# Fitting an antibody Fv to a Bacteriovorax PPC domain

We began with an antibody Fv seated against a PPC domain-containing protein from an unclassified Bacteriovorax. Every structure and binding effect here was computed, and none was measured.

The target sequence: MEVKQLTESQFFIRLDRGEKVNETLKKYCIDNDIKCARIHGLGALENVELGYYDYHKDIYSSRLFEKEFELLSMEGNISMMEGEPFVHLHVSLSDEEYRAFGGHMFDGEVAVTVECWIEVFDHTFIRHKGDKDKFRPISFK

The starting Fv: VH: EVQLQQSGAELVRPGASVKLSCTASGFTFTSYLIHWVKQRPEQGLEWIGRIVPGSGGTRYAPKFQDKATITADTSSNTAYLQLSSLTSEDTAVYYCTRRDRFSFRGLDYWGQGTTLTVSS VL: DIQMTQTTSSLSASLGDRVTISCRASQDISSQLNWYQQKPDGTVKLLIYYADTLQSGVPSRFSGSGSGTDYSLTISNLEQEDIATYFCQQSFTSPLTFGGGTKVEIK

Here is the predicted structure of the unmutated complex.
């Protein structure tokens, strides 16, 4: 991983082949005391675990996709959950036939490169239990 | 039926290492975090750490960072707690327990405990 | 680290009594507090999570309340099977920490 500070609060991050996106970004946040941030990026991923939350049934399911995909967009934020940075990312991916799909990303391995922006705020957002057990929204209280 | 089956009691000498096991059945192993908790006879419960079985990601209480190593094998649905450089302070009951990966539900099922005795 | 304090280490009550067990956190834990029951044989069960939500299969005589730093577990109608030690536990921050426990006995 390489990082360039662009402003007081904005950084450009290049994740390198073989690194796990969520795990690497989480470690970066811990090491730099980042508790609130905006993230967006693009690149290529493999071994991606995607999730889907059915709100009405309170069922969270996941699936591992072992192939290499284009990472068309990676959007998300950093908040605090159970005393740790929570790297909350949703992704859009495409395959070799240019079919797009995506979901909540639990992690994915960098297949070629992942290039992302992070904007850090001097704030702490903490997640709490929503009206369903598996719904964990950010608290404004 | 949900089960967390822990390995049997251990009697070990100071300075040795031990590896305790916790085998899960009746639920999707990778949908839960596996936690380890220590209980000494005259002391309360102490959280050691946890593992995310799929990714292998671990977190430890600072007190246990250099004492404990938590691993998991998703092919056998088994989590492990390795304790190194054993002393009398490690004599305790060790519980494995699970937490829903997707909720704040707490430690919703506990294994039966494994008694470790460190005897000089 | 967040210190969890259960000031009452043991109590005795009669069958049918209303029993209240207190737990205090050293800082606000935003209702991320759980209650566990440990039977004399060592069996541990989750009773209440997120301060006041009853775990599936737990009798309705158990309830949780509180917010901020102060939390309580209540047994509305004490039964023989409720002889146990009760622990609170915060999950707001790492490391997870437990209260010292409150042992409940029948007079």
């Amino acid at each position: 991983m390489e990082v360039k500070q662009l402003t007081e609060s904005q950084f450009f991050i290049r994740l390198d082949r073989g690194e796990k996106v969520n795990e690497t970004l989480k470690k970066y946040c811990i090491d730099n005391d980042i508790k609130c941030a905006r993230i967006h990026g693009l690149g290529a991923l493999e071994n991606v675990e995607l999730g889907y939350y059915d709100y009405h049934k309170d069922i969270y399911s996941s699936r591992l996709f072992e192939k290499e995909f284009e990472l068309l967009s990676m959007e998300g934020n950093i908040s605090m959950m159970e005393g740790e940075p929570f790297v909350h990312l949703h992704v859009s991916l495409s395959d070799e036939e240019y079919r797009a799909f995506g979901g909540h990303m639990f992690d994915g391995e960098v297949a070629v490169t992942v290039e992302c922006w992070i904007e850090v705020f001097d704030h702490t957002f903490i997640r709490h239990k929503g009206d369903k057990d598996k719904f964990r929204p950010i608290s404004f209280k | 039926e949900v089960q967390l089956q822990q390995s049997g009691a251990e009697l070990v000498r100071p300075g040795a290492s031990v590896k305790l096991s916790c085998t899960a059945s009746g639920f999707t192993f990778t949908s839960y975090l596996i936690h380890w908790v220590k209980q000494r006879p005259e002391q309360g419960l102490e959280w050691i750490g946890r593992i995310v079985p799929g990714s292998g990601g671990t977190r430890y209480a600072p007190k246990f960072q250099d004492k404990a190593t938590i691993t998991a094998d998703t092919s056998s649905n088994t989590a492990y707690l390795q304790l190194s450089s054993l002393t009398s302070e490690d004599t305790a009951v060790y519980y494995c327990t699970r937490r829903d990966r997707f909720s704040f539900r707490g430690l919703d099922y506990w294994g039966q405990g494994t008694t470790l005795t460190v005897s000089s | 680290d967040i210190q969890m304090t259960q000031t009452t280490s043991s109590l005795s009550a009669s069958l049918g009594d209303r029993v209240t067990i207190s737990c205090r956190a050293s800082q606000d834990i935003s209702s991320q507090l759980n209650w566990y029951q440990q039977k004399p044989d060592g069996t541990v069960k989750l009773l209440i999570y997120y301060a006041d939500t009853l775990q599936s299969g737990v009798p309705s005589r158990f309830s949780g309340s509180g917010s901020g730093t102060d939390y309580s577990l209540t047994i509305s109608n004490l039964e023989q099977e409720d002889i146990a030690t009760y622990f609170c536990q915060q999950s707001f921050t790492s490391p997870l920490t437990f209260g010292g426990g409150t042992k409940v006995e029948i007079k």

Numbering runs sequentially along each chain, without an antibody numbering scheme.

CDR-H3 lay across a mixed surface of charged and nonpolar side chains. Heavy Phe102 rested against the target's Tyr60, Phe106 and Lys134, and heavy Phe104 sat between the stretches around target Glu82 and His128. Heavy Arg99, Asp100, Arg101 and Arg105 formed salt bridges with target Glu82, Lys134, Glu49 and Asp133, respectively. From CDR-H2, heavy Arg50 and Arg59 both reached target Glu84, while the light chain met the loops carrying target Gly83, Lys129 and Asp133.

Each variant was built on the best design so far, the reference, and compared with it.

## 1. Heavy Arg59 and light Ser94

Leucine in place of heavy Arg59, together with lysine in place of light Ser94, was predicted to strengthen binding. Leu59 still lay against target Glu84 but gave up the arginine's salt bridge. In CDR-L3, where serine had only grazed the target, Lys94 formed its own bridge to Glu84 and hydrogen-bonded to the backbone of target Glu82. A long, positive side chain plausibly suited this acidic turn, though the comparison could not separate the edits. Both entered the reference.

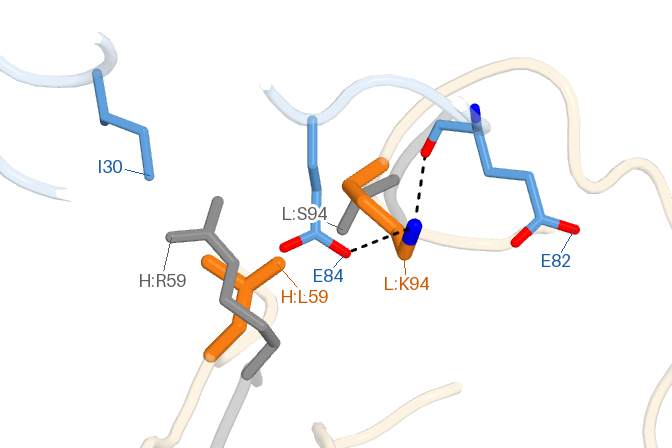
Light Lys94 and heavy Leu59 near target Glu82 and Glu84, with old side chains gray, new ones orange and target residues blue. The close-ups each come from a single predicted structure, whose polar contacts are dashed; the text counts only contacts that most of the models share.

## 2. Heavy Asp100

With tyrosine in place of heavy Asp100, the Fv was expected to be a weaker binder. The aspartate had paired with target Lys134, whereas the neutral tyrosine found no lasting partner. The whole Fv also sat differently, so the lost charge pair may have been only part of the cause. Aspartate stayed.

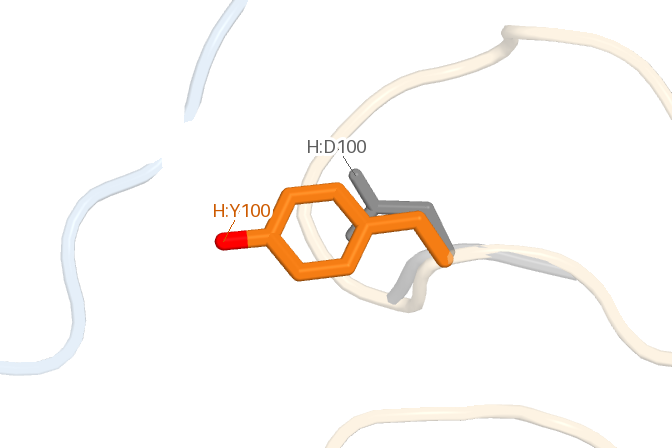
Tyrosine in place of heavy Asp100, with the old binder laid onto the new pose and no target residue near enough to draw.

## 3. Light Tyr50

Leucine in place of light Tyr50 was computed to be strongly unfavorable. This CDR-L2 tyrosine had leaned on target Lys129 and hydrogen-bonded to its backbone. Leucine offers neither a flat ring nor a hydroxyl, which may explain the loss. The variant could not be placed reliably on the target, so its own contacts were unknown.

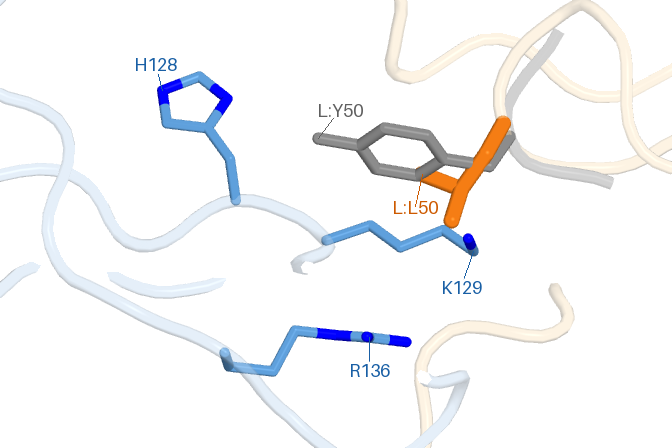
Leucine in place of light Tyr50, beside target His128, Lys129 and Arg136.

## 4. Heavy Leu59 and Arg105

A variant with lysine in place of heavy Leu59 and tyrosine in place of heavy Arg105 was predicted to bind much more weakly. No dependable binding arrangement emerged. Tyrosine could not reproduce the salt bridge from Arg105 to target Asp133, and Lys59 added a positive charge near Glu84, which already had basic partners. Either edit could have been responsible, and neither was kept.

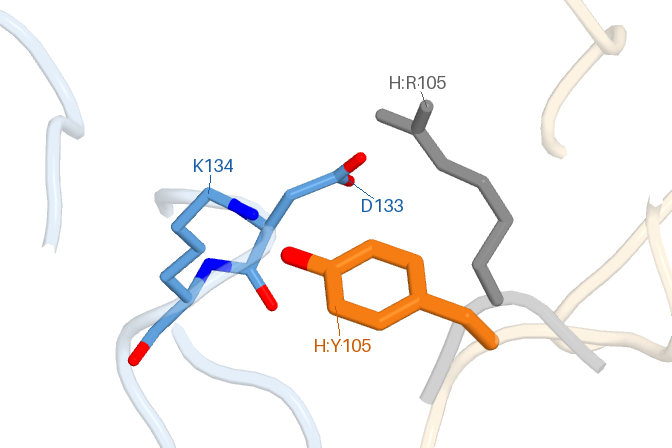
Tyrosine in place of heavy Arg105 near target Asp133 and Lys134, laid onto the earlier pose.

## 5. Heavy Phe104

Putting glycine in place of heavy Phe104 was predicted to weaken binding sharply. The phenylalanine had nestled among target Met81, Glu82, Arg127, His128, Lys129 and Arg136, and without it the Fv's position became uncertain. Even charged residues offer nonpolar surface along their carbon chains. Glycine presumably left that surface uncovered, and may also have loosened CDR-H3.

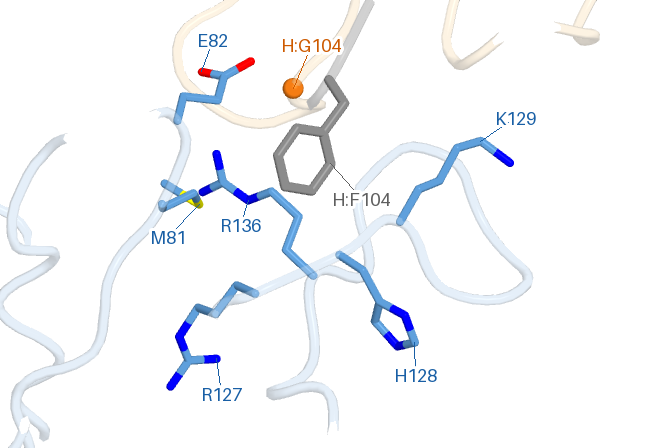
Glycine in place of heavy Phe104, laid onto the earlier pose among target Met81, Glu82, His128 and Arg136.

## 6. Heavy Gly57

Asparagine in place of heavy Gly57 left predicted binding about the same. The glycine in CDR-H2 had only brushed Glu23, on a target helix, and asparagine made a hydrogen bond to it. Elsewhere, heavy Leu59 lost its contact with Glu84, and the backbone of heavy Arg101 lost its hydrogen bond to target Arg136. Gains and losses may have canceled, and the reference kept glycine.

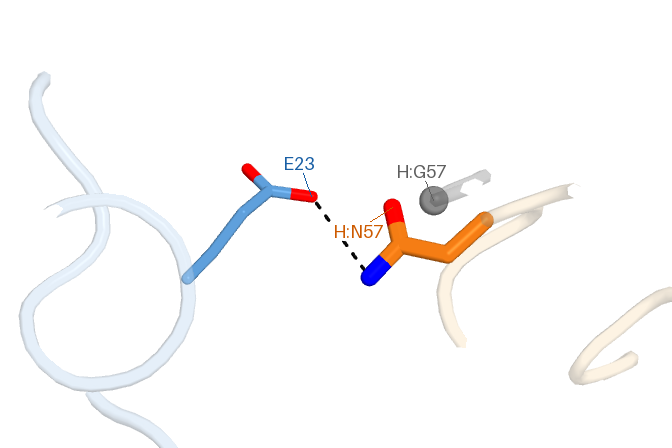
Asparagine in place of heavy Gly57, next to target Glu23.

## 7. Heavy Phe104

Tyrosine in place of heavy Phe104 was expected to give a far weaker binder. The edit added only a hydroxyl to the ring lying between target Met81 and Arg136, yet no trustworthy pose remained. The site may have lacked room for that group, or a partner to replace the water it would shed.

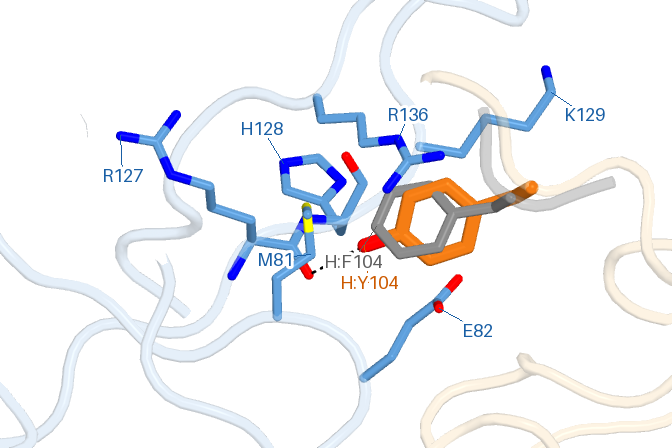
Tyrosine in place of heavy Phe104, among target Met81, Glu82, His128 and Arg136.

## 8. Heavy Phe104

Glutamine in place of heavy Phe104 was computed to be highly unfavorable. Again the Fv had no well-defined seat. The charged target residues around this position might seem to invite a polar group, but a flexible amide probably could not replace the ring's broad nonpolar face.

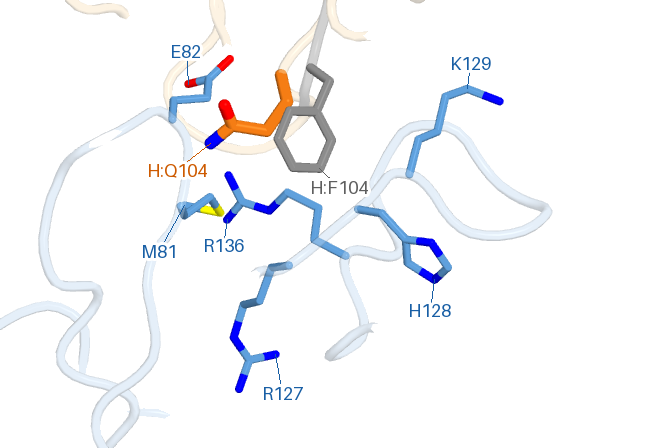
Glutamine in place of heavy Phe104, laid onto the earlier pose near target Met81, Glu82 and Arg136.

## 9. Heavy Arg101

With phenylalanine in place of heavy Arg101, the Fv was predicted to bind far more weakly. Arginine had formed a salt bridge with Glu49, on a target strand, while its backbone bonded to target Arg136. The variant's placement was unresolved, but a neutral ring would have left Glu49 without that partner, a likely cost.

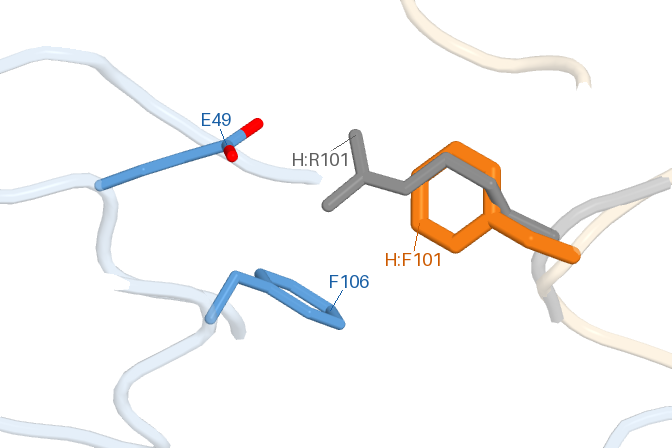
Phenylalanine in place of heavy Arg101, laid onto the earlier pose near target Glu49 and Phe106.

## 10. Heavy Arg99 and Phe104

Phenylalanine in place of heavy Arg99, combined with asparagine in place of heavy Phe104, was predicted to weaken binding greatly. The edits removed both a salt bridge to target Glu82 and the ring beside it, and no convincing complex emerged. Since other replacements of Phe104 had been so costly alone, this variant said little about Arg99.

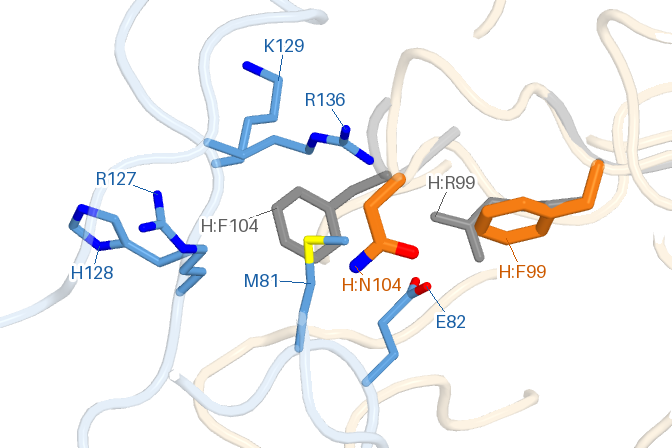
Heavy Phe99 and Asn104, laid onto the earlier pose near target Met81, Glu82 and Arg136.

## 11. Light Ser91

The variant with tyrosine in place of light Ser91 was expected to be a much weaker binder. Serine had made only glancing contact with target Glu82, so lost contacts hardly explained why the pose became unreliable. The large ring may have crowded Glu82 or the neighboring CDR-H3.

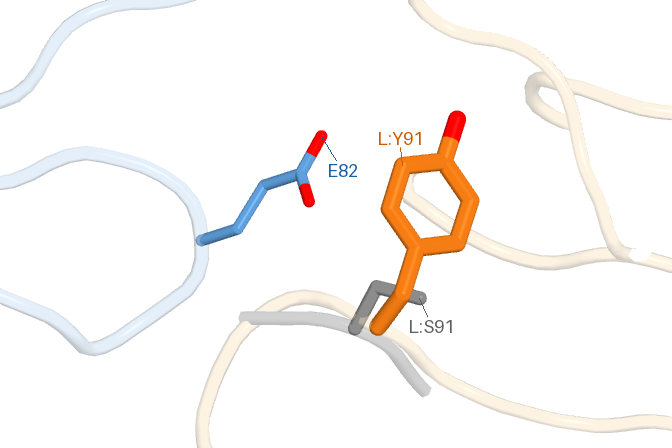
Tyrosine in place of light Ser91, beside target Glu82.

## 12. Light Phe92

Methionine in place of light Phe92 was predicted to strengthen binding. Like phenylalanine, it touched target Ile126 and shared a backbone-to-backbone hydrogen bond with target Gly83. Meanwhile, heavy Asp100 lost its salt bridge to Lys134, and heavy Phe102 its backbone bond to Arg136. The contacts did not explain the gain, although a flexible side chain may have fitted more easily. Met92 joined the reference.

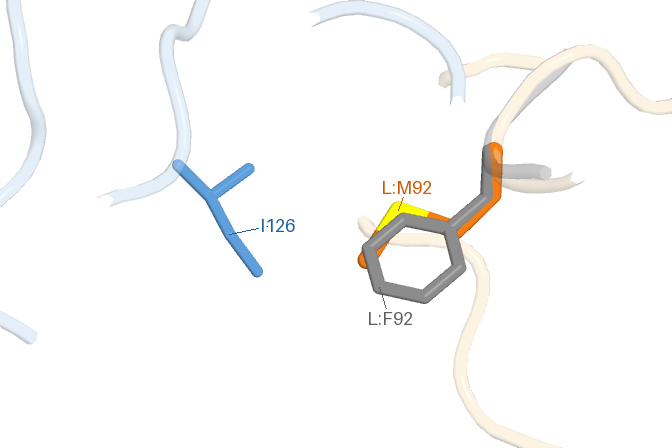
Methionine in place of light Phe92, next to target Ile126.

## 13. Light Tyr50

Glycine in place of light Tyr50 was computed to be very unfavorable. No side chain remained to cover target Lys129 or bond to its backbone, and the binding arrangement was left in doubt. Together with the leucine variant, this suggested a need for tyrosine's ring, its hydroxyl or both.

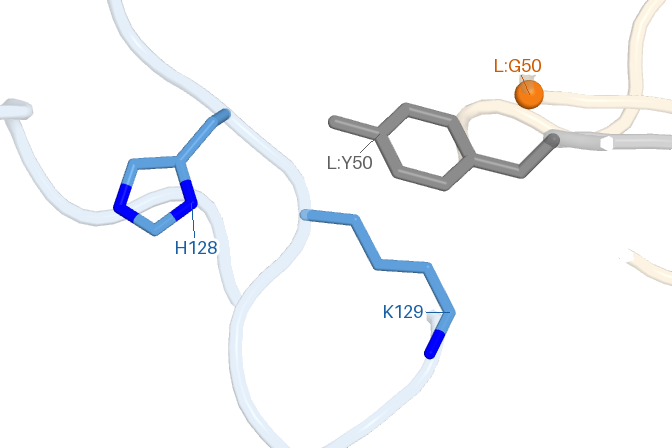
Glycine in place of light Tyr50, near target His128 and Lys129.

## 14. Heavy Phe102

With aspartate in place of heavy Phe102, the Fv was predicted to bind much more tightly. The smaller residue kept contact with target Tyr60, Phe106 and Lys134. Its backbone regained the hydrogen bond to Arg136, and heavy Asp100 recovered its salt bridge with Lys134. Asp102 made no salt bridge itself, but its negative charge may have suited those basic neighbors, or helped settle the arginine-rich CDR-H3. This variant became the reference.

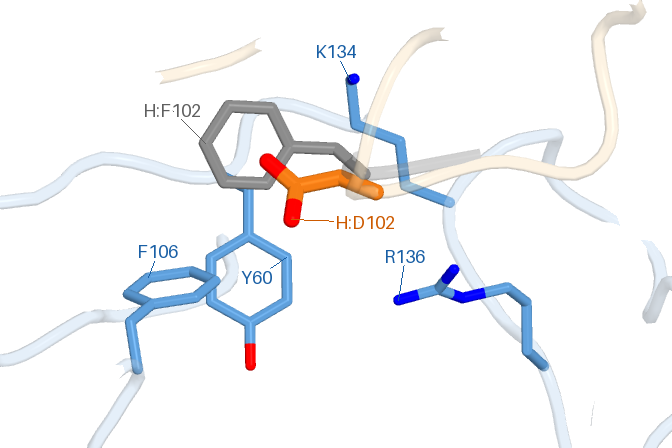
Aspartate in place of heavy Phe102, among target Tyr60, Phe106, Lys134 and Arg136.

## 15. Light Lys94

Restoring serine in place of light Lys94 was predicted to weaken binding. The salt bridge to target Glu84 and the hydrogen bond to the Glu82 backbone disappeared, leaving only a faint touch on Gly83. This reversal isolated one edit of the first variant and supported a contribution from the lysine's reach and charge. Lys94 stayed.

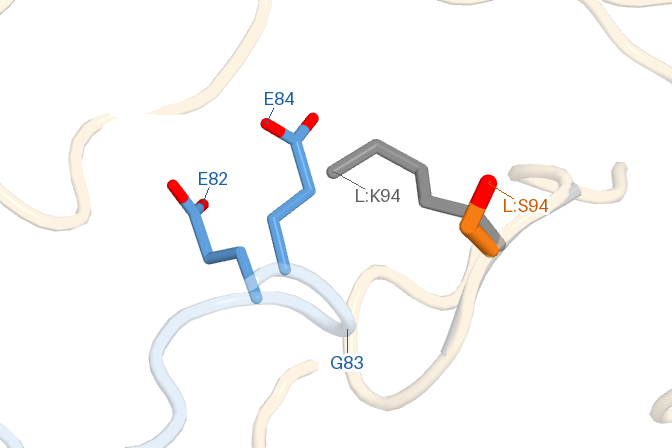
Serine in place of light Lys94, near target Glu82, Gly83 and Glu84.

## 16. Heavy Arg50 and Ser103

Aspartate in place of heavy Arg50, along with tryptophan in place of heavy Ser103, was expected to make a far weaker binder. Arg50 had sat near the like-charged target Lys26, but had also bridged to Glu84, which aspartate would repel. Tryptophan brought considerable bulk where serine had fitted against target Asp133 and Lys134. With both edits present and no credible pose, the cause remained open.

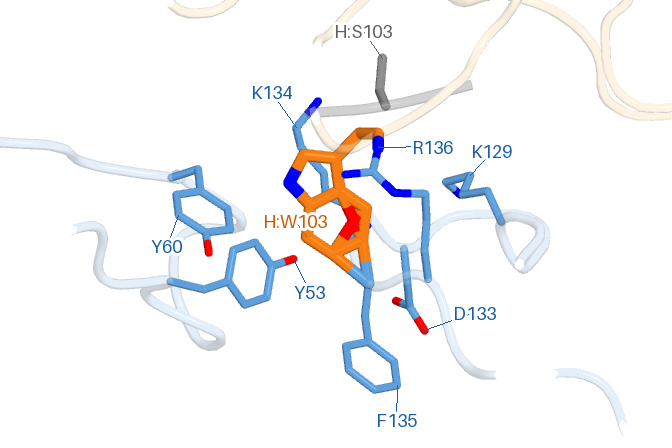
Tryptophan in place of heavy Ser103, near target Tyr60, Asp133, Lys134 and Arg136.

## 17. Heavy Phe104

Histidine in place of heavy Phe104 was predicted to weaken binding severely, and the Fv's placement was again uncertain. Histidine kept a flat ring for the site between target Glu82 and Arg136, but a smaller, more polar one. Every replacement tried here fitted the inference that the site preferred phenylalanine's size and nonpolar character together.

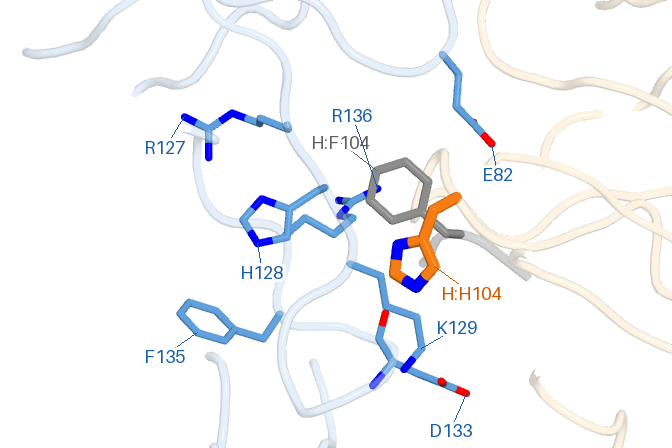
Histidine in place of heavy Phe104, laid onto the earlier pose near target Glu82, His128 and Arg136.

## The resulting design and the target's preferences

The best design was variant 14, which carried heavy Leu59 and Asp102 with light Met92 and Lys94. It was predicted to bind much more tightly than the starting Fv, with a confidently modelled interface.

Its sequence: VH: EVQLQQSGAELVRPGASVKLSCTASGFTFTSYLIHWVKQRPEQGLEWIGRIVPGSGGTLYAPKFQDKATITADTSSNTAYLQLSSLTSEDTAVYYCTRRDRDSFRGLDYWGQGTTLTVSS VL: DIQMTQTTSSLSASLGDRVTISCRASQDISSQLNWYQQKPDGTVKLLIYYADTLQSGVPSRFSGSGSGTDYSLTISNLEQEDIATYFCQQSMTKPLTFGGGTKVEIK

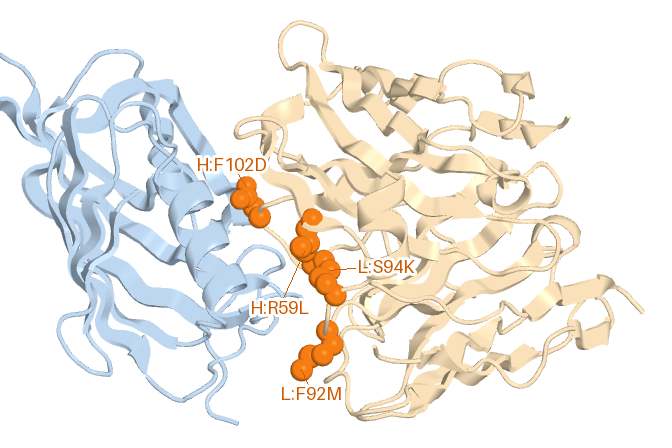
The final complex, with the target pale blue, the binder pale orange and side chains that differ from the start as orange spheres.

The predictions favored phenylalanine at heavy 104, among target Met81, Glu82, Arg127 to Lys129 and Arg136, and tyrosine at light 50, against target Lys129. Around these rings they favored matched charges: heavy Arg101 for target Glu49, light Lys94 for Glu84, and heavy Asp100 and Asp102 near Lys134. Methionine was preferred to phenylalanine at light 92, for reasons that remained unclear.

Heavy Arg50, Arg99 and Arg105 kept their bridges to target Glu84, Glu82 and Asp133, but, like heavy Leu59, were never tested alone. An added hydrogen bond to target Glu23 brought no net predicted gain.

The edits to avoid, by these predictions, were smaller or more polar residues at heavy 104, leucine or glycine at light 50, and aromatic rings in place of the charges at heavy 100 and 101. Bulk was also disfavored at light 91, and possibly at heavy 103, where small serines remained.